Client: The target is an exonuclease domain-containing protein from Agaricomycetidae fungi. What is its site like for my 64-residue minibinder?

Target sequence: MATPAPLNFQLGPIVWVDCEMTGLDPKKDKLLEIAILITNGNLELVDDGLEFVIKADKSALENMDEWCTTQHGQSGLTRACLASPYTKDYVSNAVLQYIKKWVPEQRTGVLAGNSVHVDRTFLSAEMPEVVDWLHYRYV

Starting binder: MSDFTRRSARLQLFKAVARAVAAKYPGKLKPPTSDEQWRRLEEVVEEANRIFDAIIAELDREAQ

Computed backbone of the complex, before any changes:
């Protein structure tokens, strides 16, 4: 089988994102988990994607509201964040390099997701280099 | 069931939904350069999200 190749503009690269956070306020809340899938314009995946649970301080996790504390406790995300070896800066660079691998042309990949404007606001605050690599418009 | 296992399945489900939507819209999502092409891409993403959310909601009910 042919080796997958990077996606240029003509192949319509889409960068699908899903994030979990400590809350809904991008000024004070932090990313806890990020998952990335990359497809071409025919929605064909380039590979198995990328996922990180991001290390968080115990105090940040203890300061979450009741809903987040319950949800992330029940999902196991809180324990995973305490145990994660991956800092936010490490994850930011890893995600950026992964996107560049498949979408080497800046401002070409279109960010997509469920209510993606929320995820993008957190990414702009914590991983601005990722947002700066992607198309200005998102879906 | 462990919610870690459910979250790993969430990523795999997202992949499956993307493939299912692609089978429905083969060769039609060119890079958007017009408002109409952007609207078509938005519609595809919204459909994928609706399918994903419906499946997640079903899985959550069954886990209770």
């Amino acid at each position: 089988m042919a080796t997958p190749a990077p996606l240029n503009f003509q192949l319509g690269p889409i960068v699908w994102v899903d994030c979990e956070m400590t809350g809904l306020d991008p000024k004070k809340d932090k990313l806890l988990e990020i998952a990335i899938l990359i497809t071409n314009g025919n929605l064909e995946l380039v590979d198995d994607g990328l996922e990180f649970v991001i290390k968080a301080d115990k105090s940040a996790l203890e300061n979450m509201d009741e809903w987040c504390t319950t949800q992330h406790g029940q999902s196991g995300l809180t324990r995973a964040c305490l145990a994660s070896p991956y800092t936010k800066d490490y994850v930011s660079n890893a995600v950026l390099q992964y996107i560049k691998k498949w979408v080497p042309e800046q401002r070409t990949g279109v960010l997509a997701g469920n209510s993606v404007h929320v995820d993008r606001t957190f990414l702009s605050a914590e991983m601005p280099e990722v947002v700066d690599w992607l198309h200005y418009r998102y879906v | 069931m462990s919610d870690f296992t459910r979250r790993s399945a969430r990523l795999q489900l997202f992949k499956a939904v993307a493939r299912a939507v692609a089978a429905k819209y083969p060769g039609k999502l060119k890079p958007p350069t017009s408002d109409e092409q952007w609207r078509r891409l938005e519609e595809v993403v919204e459909e994928a999200n609706r399918i994903f959310d419906a499946i997640i909601a079903e899985l959550d009910r069954e886990a209770q």

Consultant: The binder's two helices cover hydrophobic strands and neighbouring loops, with acidic residues beside the first helix and an arginine beside the second. All structures and outcomes here are computed, not measured, and real binding may differ.

Client: The first round is E42K. Binder Glu42, in the second helix, forms a salt bridge with target Arg137 and touches Val139.

Consultant: No real difference is predicted. Lysine keeps the Val139 contact but loses the bridge, which suggests that this charge pair is dispensable. The starting design stays.

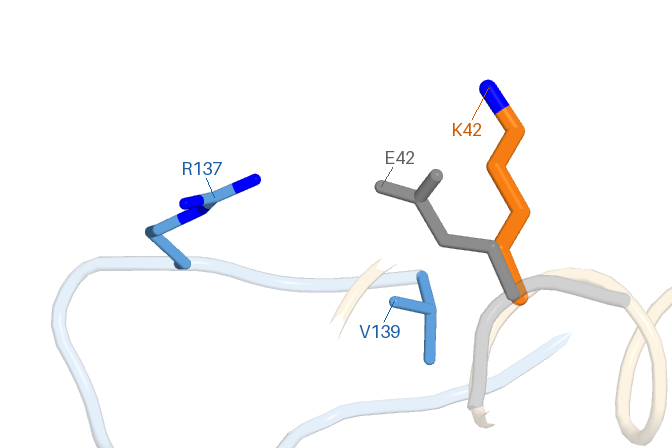
E42K beside target Arg137 and Val139, with the old side chain gray, the new one orange and target residues blue. Throughout, dashed lines are the polar contacts of just the one model drawn; the text counts only contacts that most of the models share.

Client: What about F14Y+A22K+G27V? Binder Phe14 rests against target Trp16 and Leu37, Ala22 against target Leu43, and loop residue Gly27 grazes target Asn42.

Consultant: The set is expected to be neutral and is dropped. Tyr14 loses target Trp16, while Lys22 adds a salt bridge to target Glu44, so gain and loss may cancel.

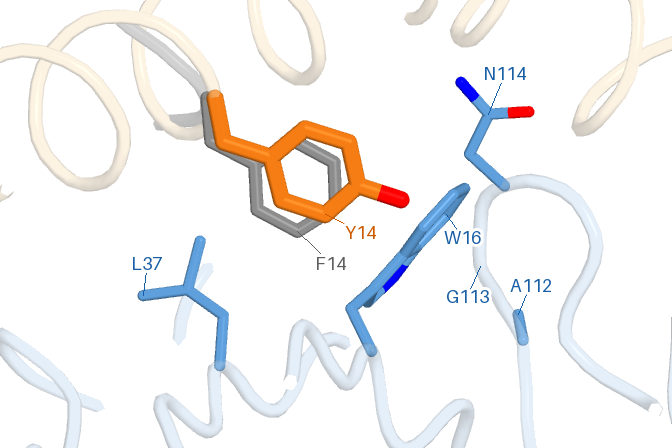
F14Y with target Trp16, Leu37 and Asn114.

Client: And R19I? Binder Arg19, in the first helix, only brushes target Leu45.

Consultant: This is expected to help, and it becomes the best design so far. Ile19 settles against target Leu43, plausibly a better match for a hydrophobic side chain. Elsewhere, binder Arg7 gains a salt bridge to target Asp18, so the benefit may not be purely local.

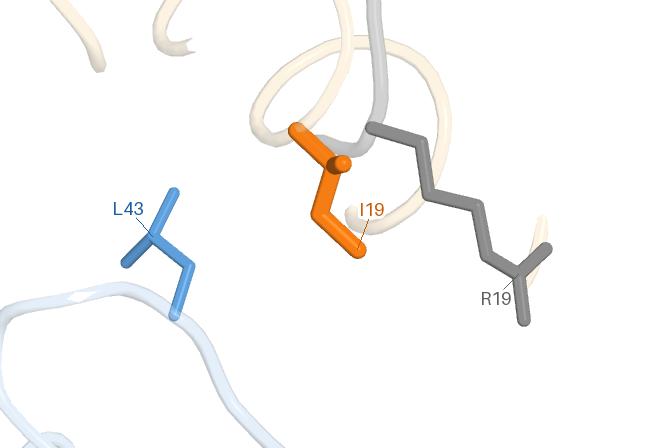
R19I beside target Leu43, with the old binder overlaid on the new pose.

Client: Next is R7M. Binder Arg7 pairs with the charges of target Asp18 and Glu20 and touches Glu33.

Consultant: Predicted stability is about the same, so arginine stays. Methionine loses both bridges and only skims target Glu51. The contacts don't explain why that costs so little.

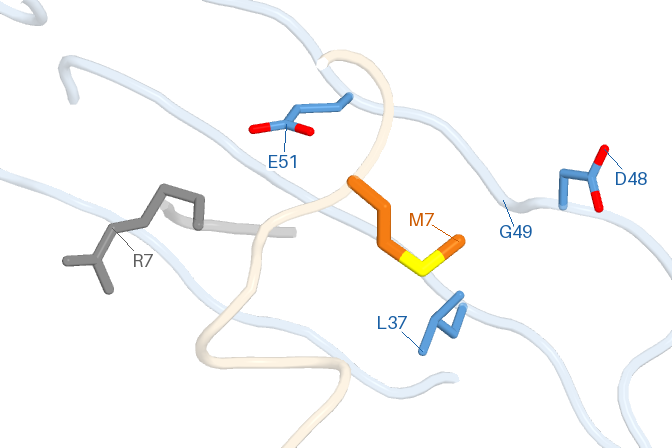
R7M near target Leu37, Asp48 and Glu51, with the old binder overlaid on the new pose.

Client: How about F4Q+P32L+E42D? Binder Phe4 touches target Val53 and shares a backbone hydrogen bond with Ser75. Binder Pro32 grazes target Gly12, and Glu42 pairs with target Arg137.

Consultant: They are expected neither to help nor to hurt, and aren't kept. Gln4 has no stable contact, Leu32 leans on target Gly12, and Asp42 preserves the bridge. Small effects may offset each other.

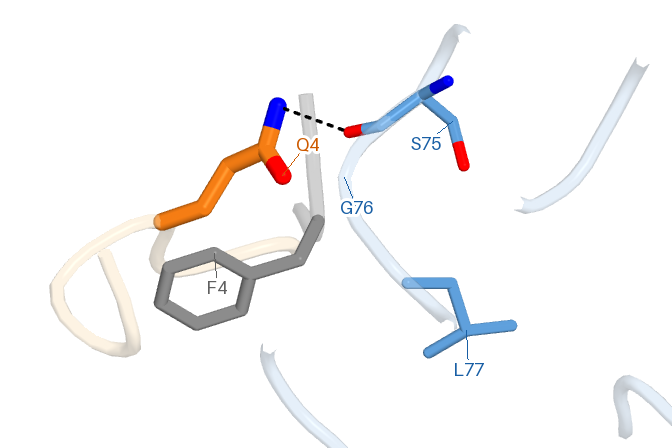
F4Q near target Ser75, Gly76 and Leu77, with the old binder overlaid on the new pose.

Client: Then T5D+S8L+I19Q, all in the first helix. Binder Thr5 brushes target Glu51, Ser8 hydrogen-bonds to it, and Ile19 lies against target Leu43.

Consultant: This is predicted to stabilize the complex greatly, and all three changes carry forward. Leu8 nestles against target Ala35, Leu37 and Glu51. Gln19 still touches target Leu43 and hydrogen-bonds to its backbone, while Asp5 sits near the like charge of Glu51. Covering hydrophobic strand residues with leucine is a plausible reason, though no single change can take the credit.

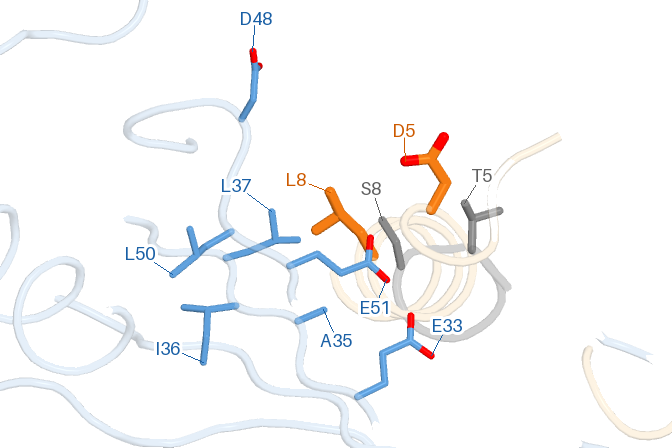
T5D+S8L with target Ala35, Leu37 and Glu51.

Client: What of L11E+K28M+F52Y? Binder Leu11 sits among target Trp16, Val17, Asp18, Ala35, Ile36 and Leu37. Binder Lys28 grazes target Asn42, and Phe52 touches target Asn114.

Consultant: These are expected to hurt badly and are discarded. The binder shifts, Glu11 ends up beside the target's acidic Asp48, and Tyr52 loses steady contact. A charge in that largely hydrophobic patch is the likeliest cause.

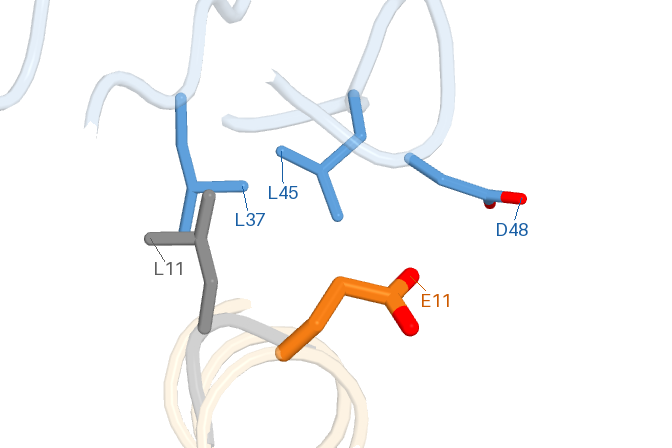
L11E near target Leu37, Leu45 and Asp48, with the old binder overlaid on the new pose.

Client: And A22K alone? Binder Ala22 now makes only glancing contact with target Leu43.

Consultant: It is predicted to destabilize the complex severely, so alanine stays. Lysine presses on Leu43, the binder moves, and its Arg7 loses target Asp18 and Glu20. The same change is part of a neutral set in round two, so its effect probably depends on the surrounding sequence.

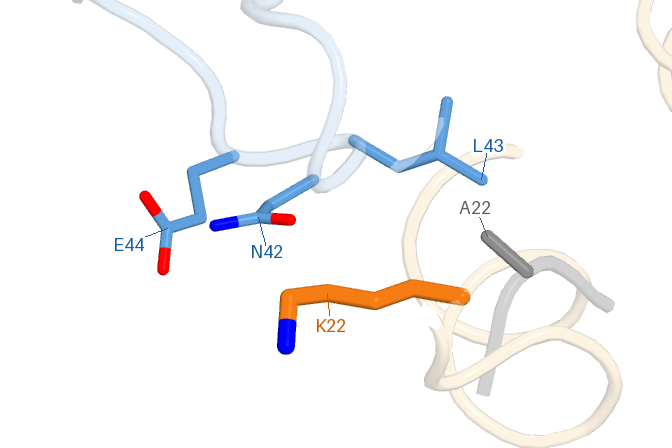
A22K with target Asn42, Leu43 and Glu44, with the old binder overlaid on the new pose.

Client: What does F52Y do by itself? Binder Phe52, in the second helix, rests on target Asn114.

Consultant: Essentially nothing, by prediction, and it isn't adopted. Tyrosine keeps that contact, although binder Arg10 loses target Asp18 and Asn114. This points to the other changes as the trouble in round seven.

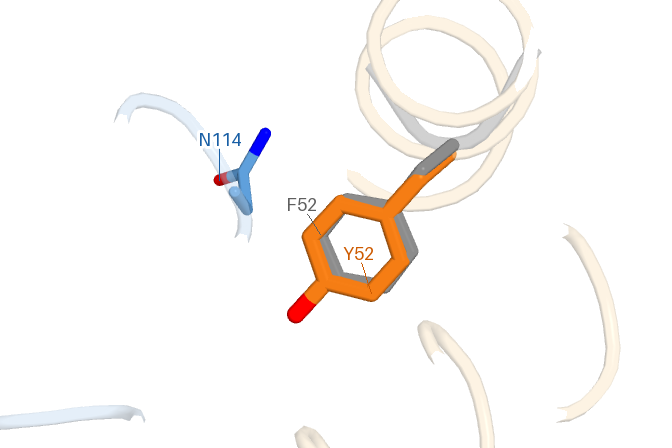
F52Y beside target Asn114.

Client: Next, F14L+A22L+K28I. Binder Phe14 lies against target Trp16, Gly113 and Asn114, while Ala22 and Lys28 brush target Leu43 and Asn42 respectively.

Consultant: The complex is expected to be about as stable, so nothing carries forward. Leu14 keeps the same partners, Leu22 meets target Asn42 and Leu43, and Ile28 has no lasting contact. Position 14 apparently manages without an aromatic ring, and bulk alone seems not to explain the lysine result at 22.

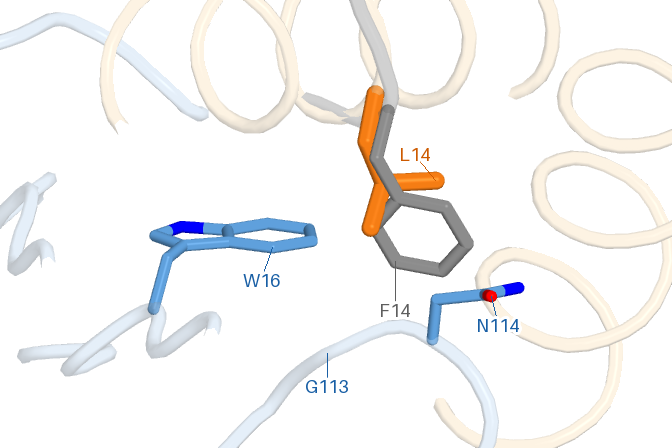
F14L with target Trp16, Gly113 and Asn114.

Client: How about R7K+L11H+K30L? Binder Arg7 bridges to target Asp18 and Glu20, Leu11 fills the patch between target Trp16 and Leu37, and Lys30 has no steady partner.

Consultant: A large destabilization is predicted, and the set is rejected. The binder repositions, with Lys7 pairing with target Glu33 and Glu51 and His11 hardly reaching target Ala35. Binder Leu8 also loses its packing. As with glutamate, a more polar residue at 11 probably undermines the hydrophobic centre.

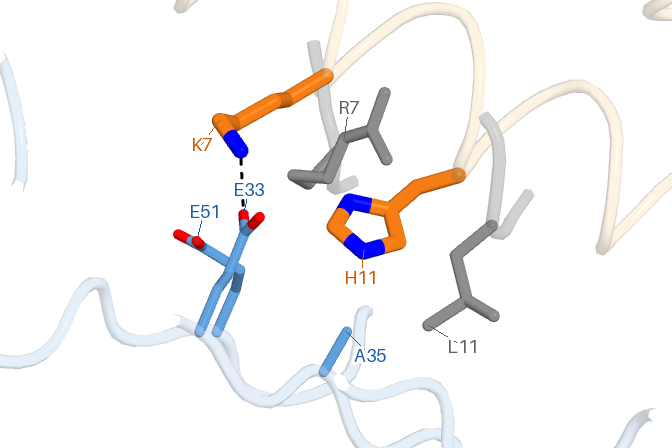
R7K+L11H with target Glu33, Ala35 and Glu51, with the old binder overlaid on the new pose.

Client: And Q19N? Binder Gln19 touches target Leu43 and hydrogen-bonds to its backbone.

Consultant: No appreciable effect is expected, so glutamine remains. The shorter asparagine keeps the contact without the hydrogen bond, suggesting that the bond adds little.

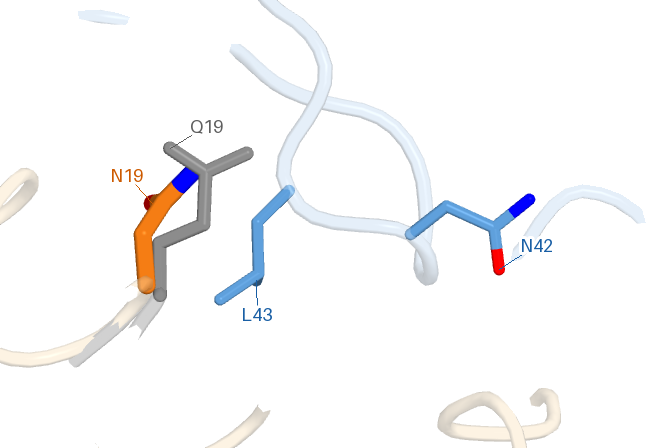
Q19N beside target Asn42 and Leu43.

Client: Then F14H+K28T+W38Y. Binder Phe14 covers target Trp16, Gly113 and Asn114, and Lys28 skims target Asn42. In the second helix, Trp38 lies against target Val110, His135, Arg137 and Val139.

Consultant: This combination is expected to hurt and is left behind. His14 loses target Trp16, and Tyr38 gains a hydrogen bond to target His135 but gives up Val139. Reduced hydrophobic coverage at either position could be responsible.

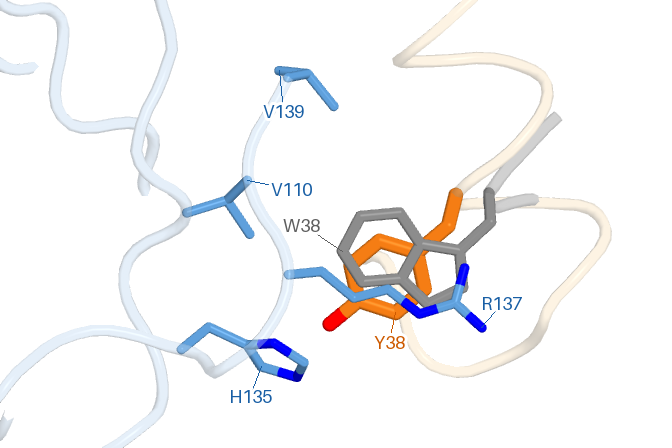
W38Y with target Val110, His135, Arg137 and Val139.

Client: What about R7K+F14R+K28E? Again, binder Arg7 pairs with target Asp18 and Glu20, Phe14 reaches target Trp16, and Lys28 grazes target Asn42.

Consultant: They are predicted to destabilize the complex, so the best design so far stands. Lys7 retains both salt bridges, but Arg14 touches only target Asn114, and Glu28 has no steady partner. Losing the nonpolar contact with Trp16 may matter, though these changes can't be separated.

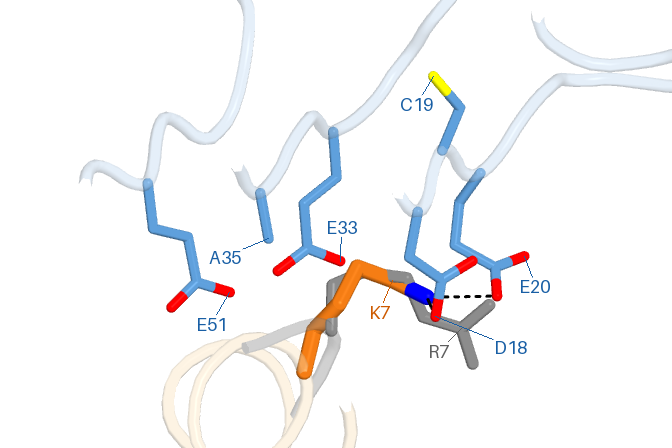
R7K with target Asp18, Glu20, Glu33 and Ala35.

Client: Next is L8V+L11S+L29E. Binder Leu8 and Leu11 share target Ala35 and Leu37, and loop residue Leu29 rests on target Leu43.

Consultant: These are expected to hurt greatly and are dropped. The binder shifts, Val8 loses steady contact, Ser11 meets only target Leu37 and Asp48, and Glu29 leaves Leu43. Smaller or polar replacements probably cannot cover the surface that the leucines bury.

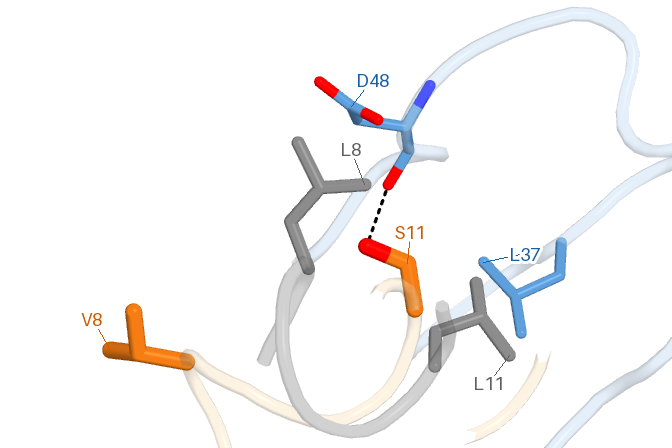
L8V+L11S near target Leu37 and Asp48, with the old binder overlaid on the new pose.

Client: And K30R? Lys30, in the binder's loop, has no consistent target contact.

Consultant: Predicted stability holds level, and lysine stays. Arginine reaches the target's Leu11, Gly12 and Gly41, but these peripheral contacts seem to add little.

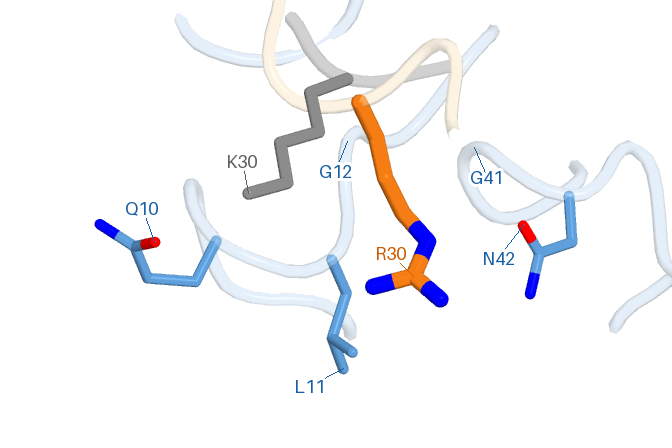
K30R with target Leu11, Gly12 and Gly41.

Client: What about Q19A, at the binder glutamine that touches and hydrogen-bonds to target Leu43?

Consultant: It is expected to be neutral and isn't kept. Alanine still touches Leu43 without the bond, which argues against that bond driving the gain in round six.

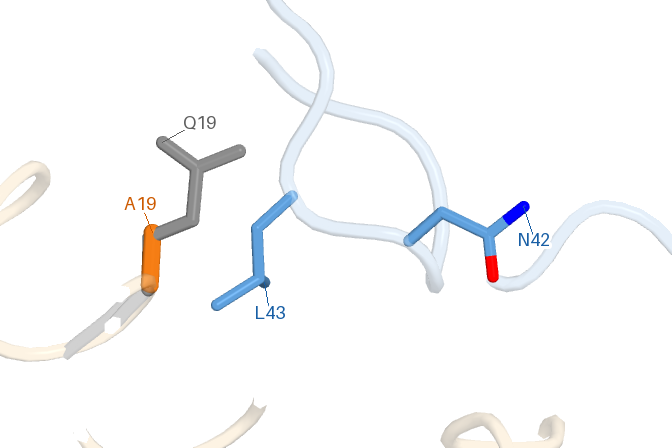
Q19A beside target Asn42 and Leu43.

Client: And R6G? Binder Arg6 only skirts target Glu33 and Glu51.

Consultant: The prediction is essentially unchanged, so arginine remains. Glycine is just as marginally involved, suggesting that this side chain contributes little to the interface.

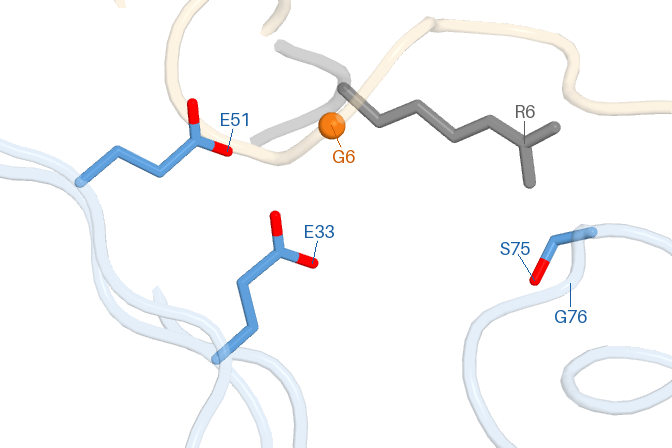
R6G near target Glu33, Glu51, Ser75 and Gly76.

Client: Which design comes out best overall?

Consultant: The one from round six, which differs from the start by T5D+S8L+R19Q. It is predicted to form a far more stable complex, with a confidently modelled interface.

Final binder: MSDFDRRLARLQLFKAVAQAVAAKYPGKLKPPTSDEQWRRLEEVVEEANRIFDAIIAELDREAQ

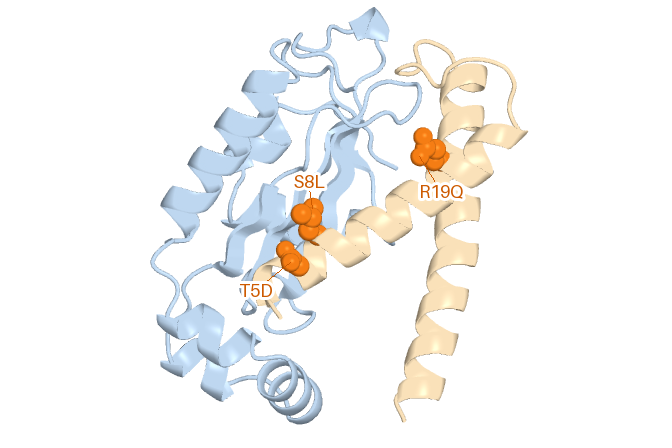
The whole final complex, with the target pale blue, the binder pale orange and side chains that differ from the start as orange spheres.

Client: So what does this target want from a binder?

Consultant: The predictions favor a hydrophobic face on the first helix: leucines at 8 and 11 over target Ala35 and Leu37, and phenylalanine or leucine at 14 against target Trp16. On the second helix, they favor keeping Trp38 against target Val110 and Val139. These preferences are inferred from combined changes. Binder Arg7 complements target Asp18 and Glu20, although methionine is tolerated there in an earlier design. Binder positions 6, 19, 30, 42 and 52 allow some variation.

The predictions argue against polar or charged residues at binder position 11, histidine or arginine at 14, and, in the final design, lysine at 22. Overall, they favor keeping the target's hydrophobic strands covered over adding polar contacts at the rim.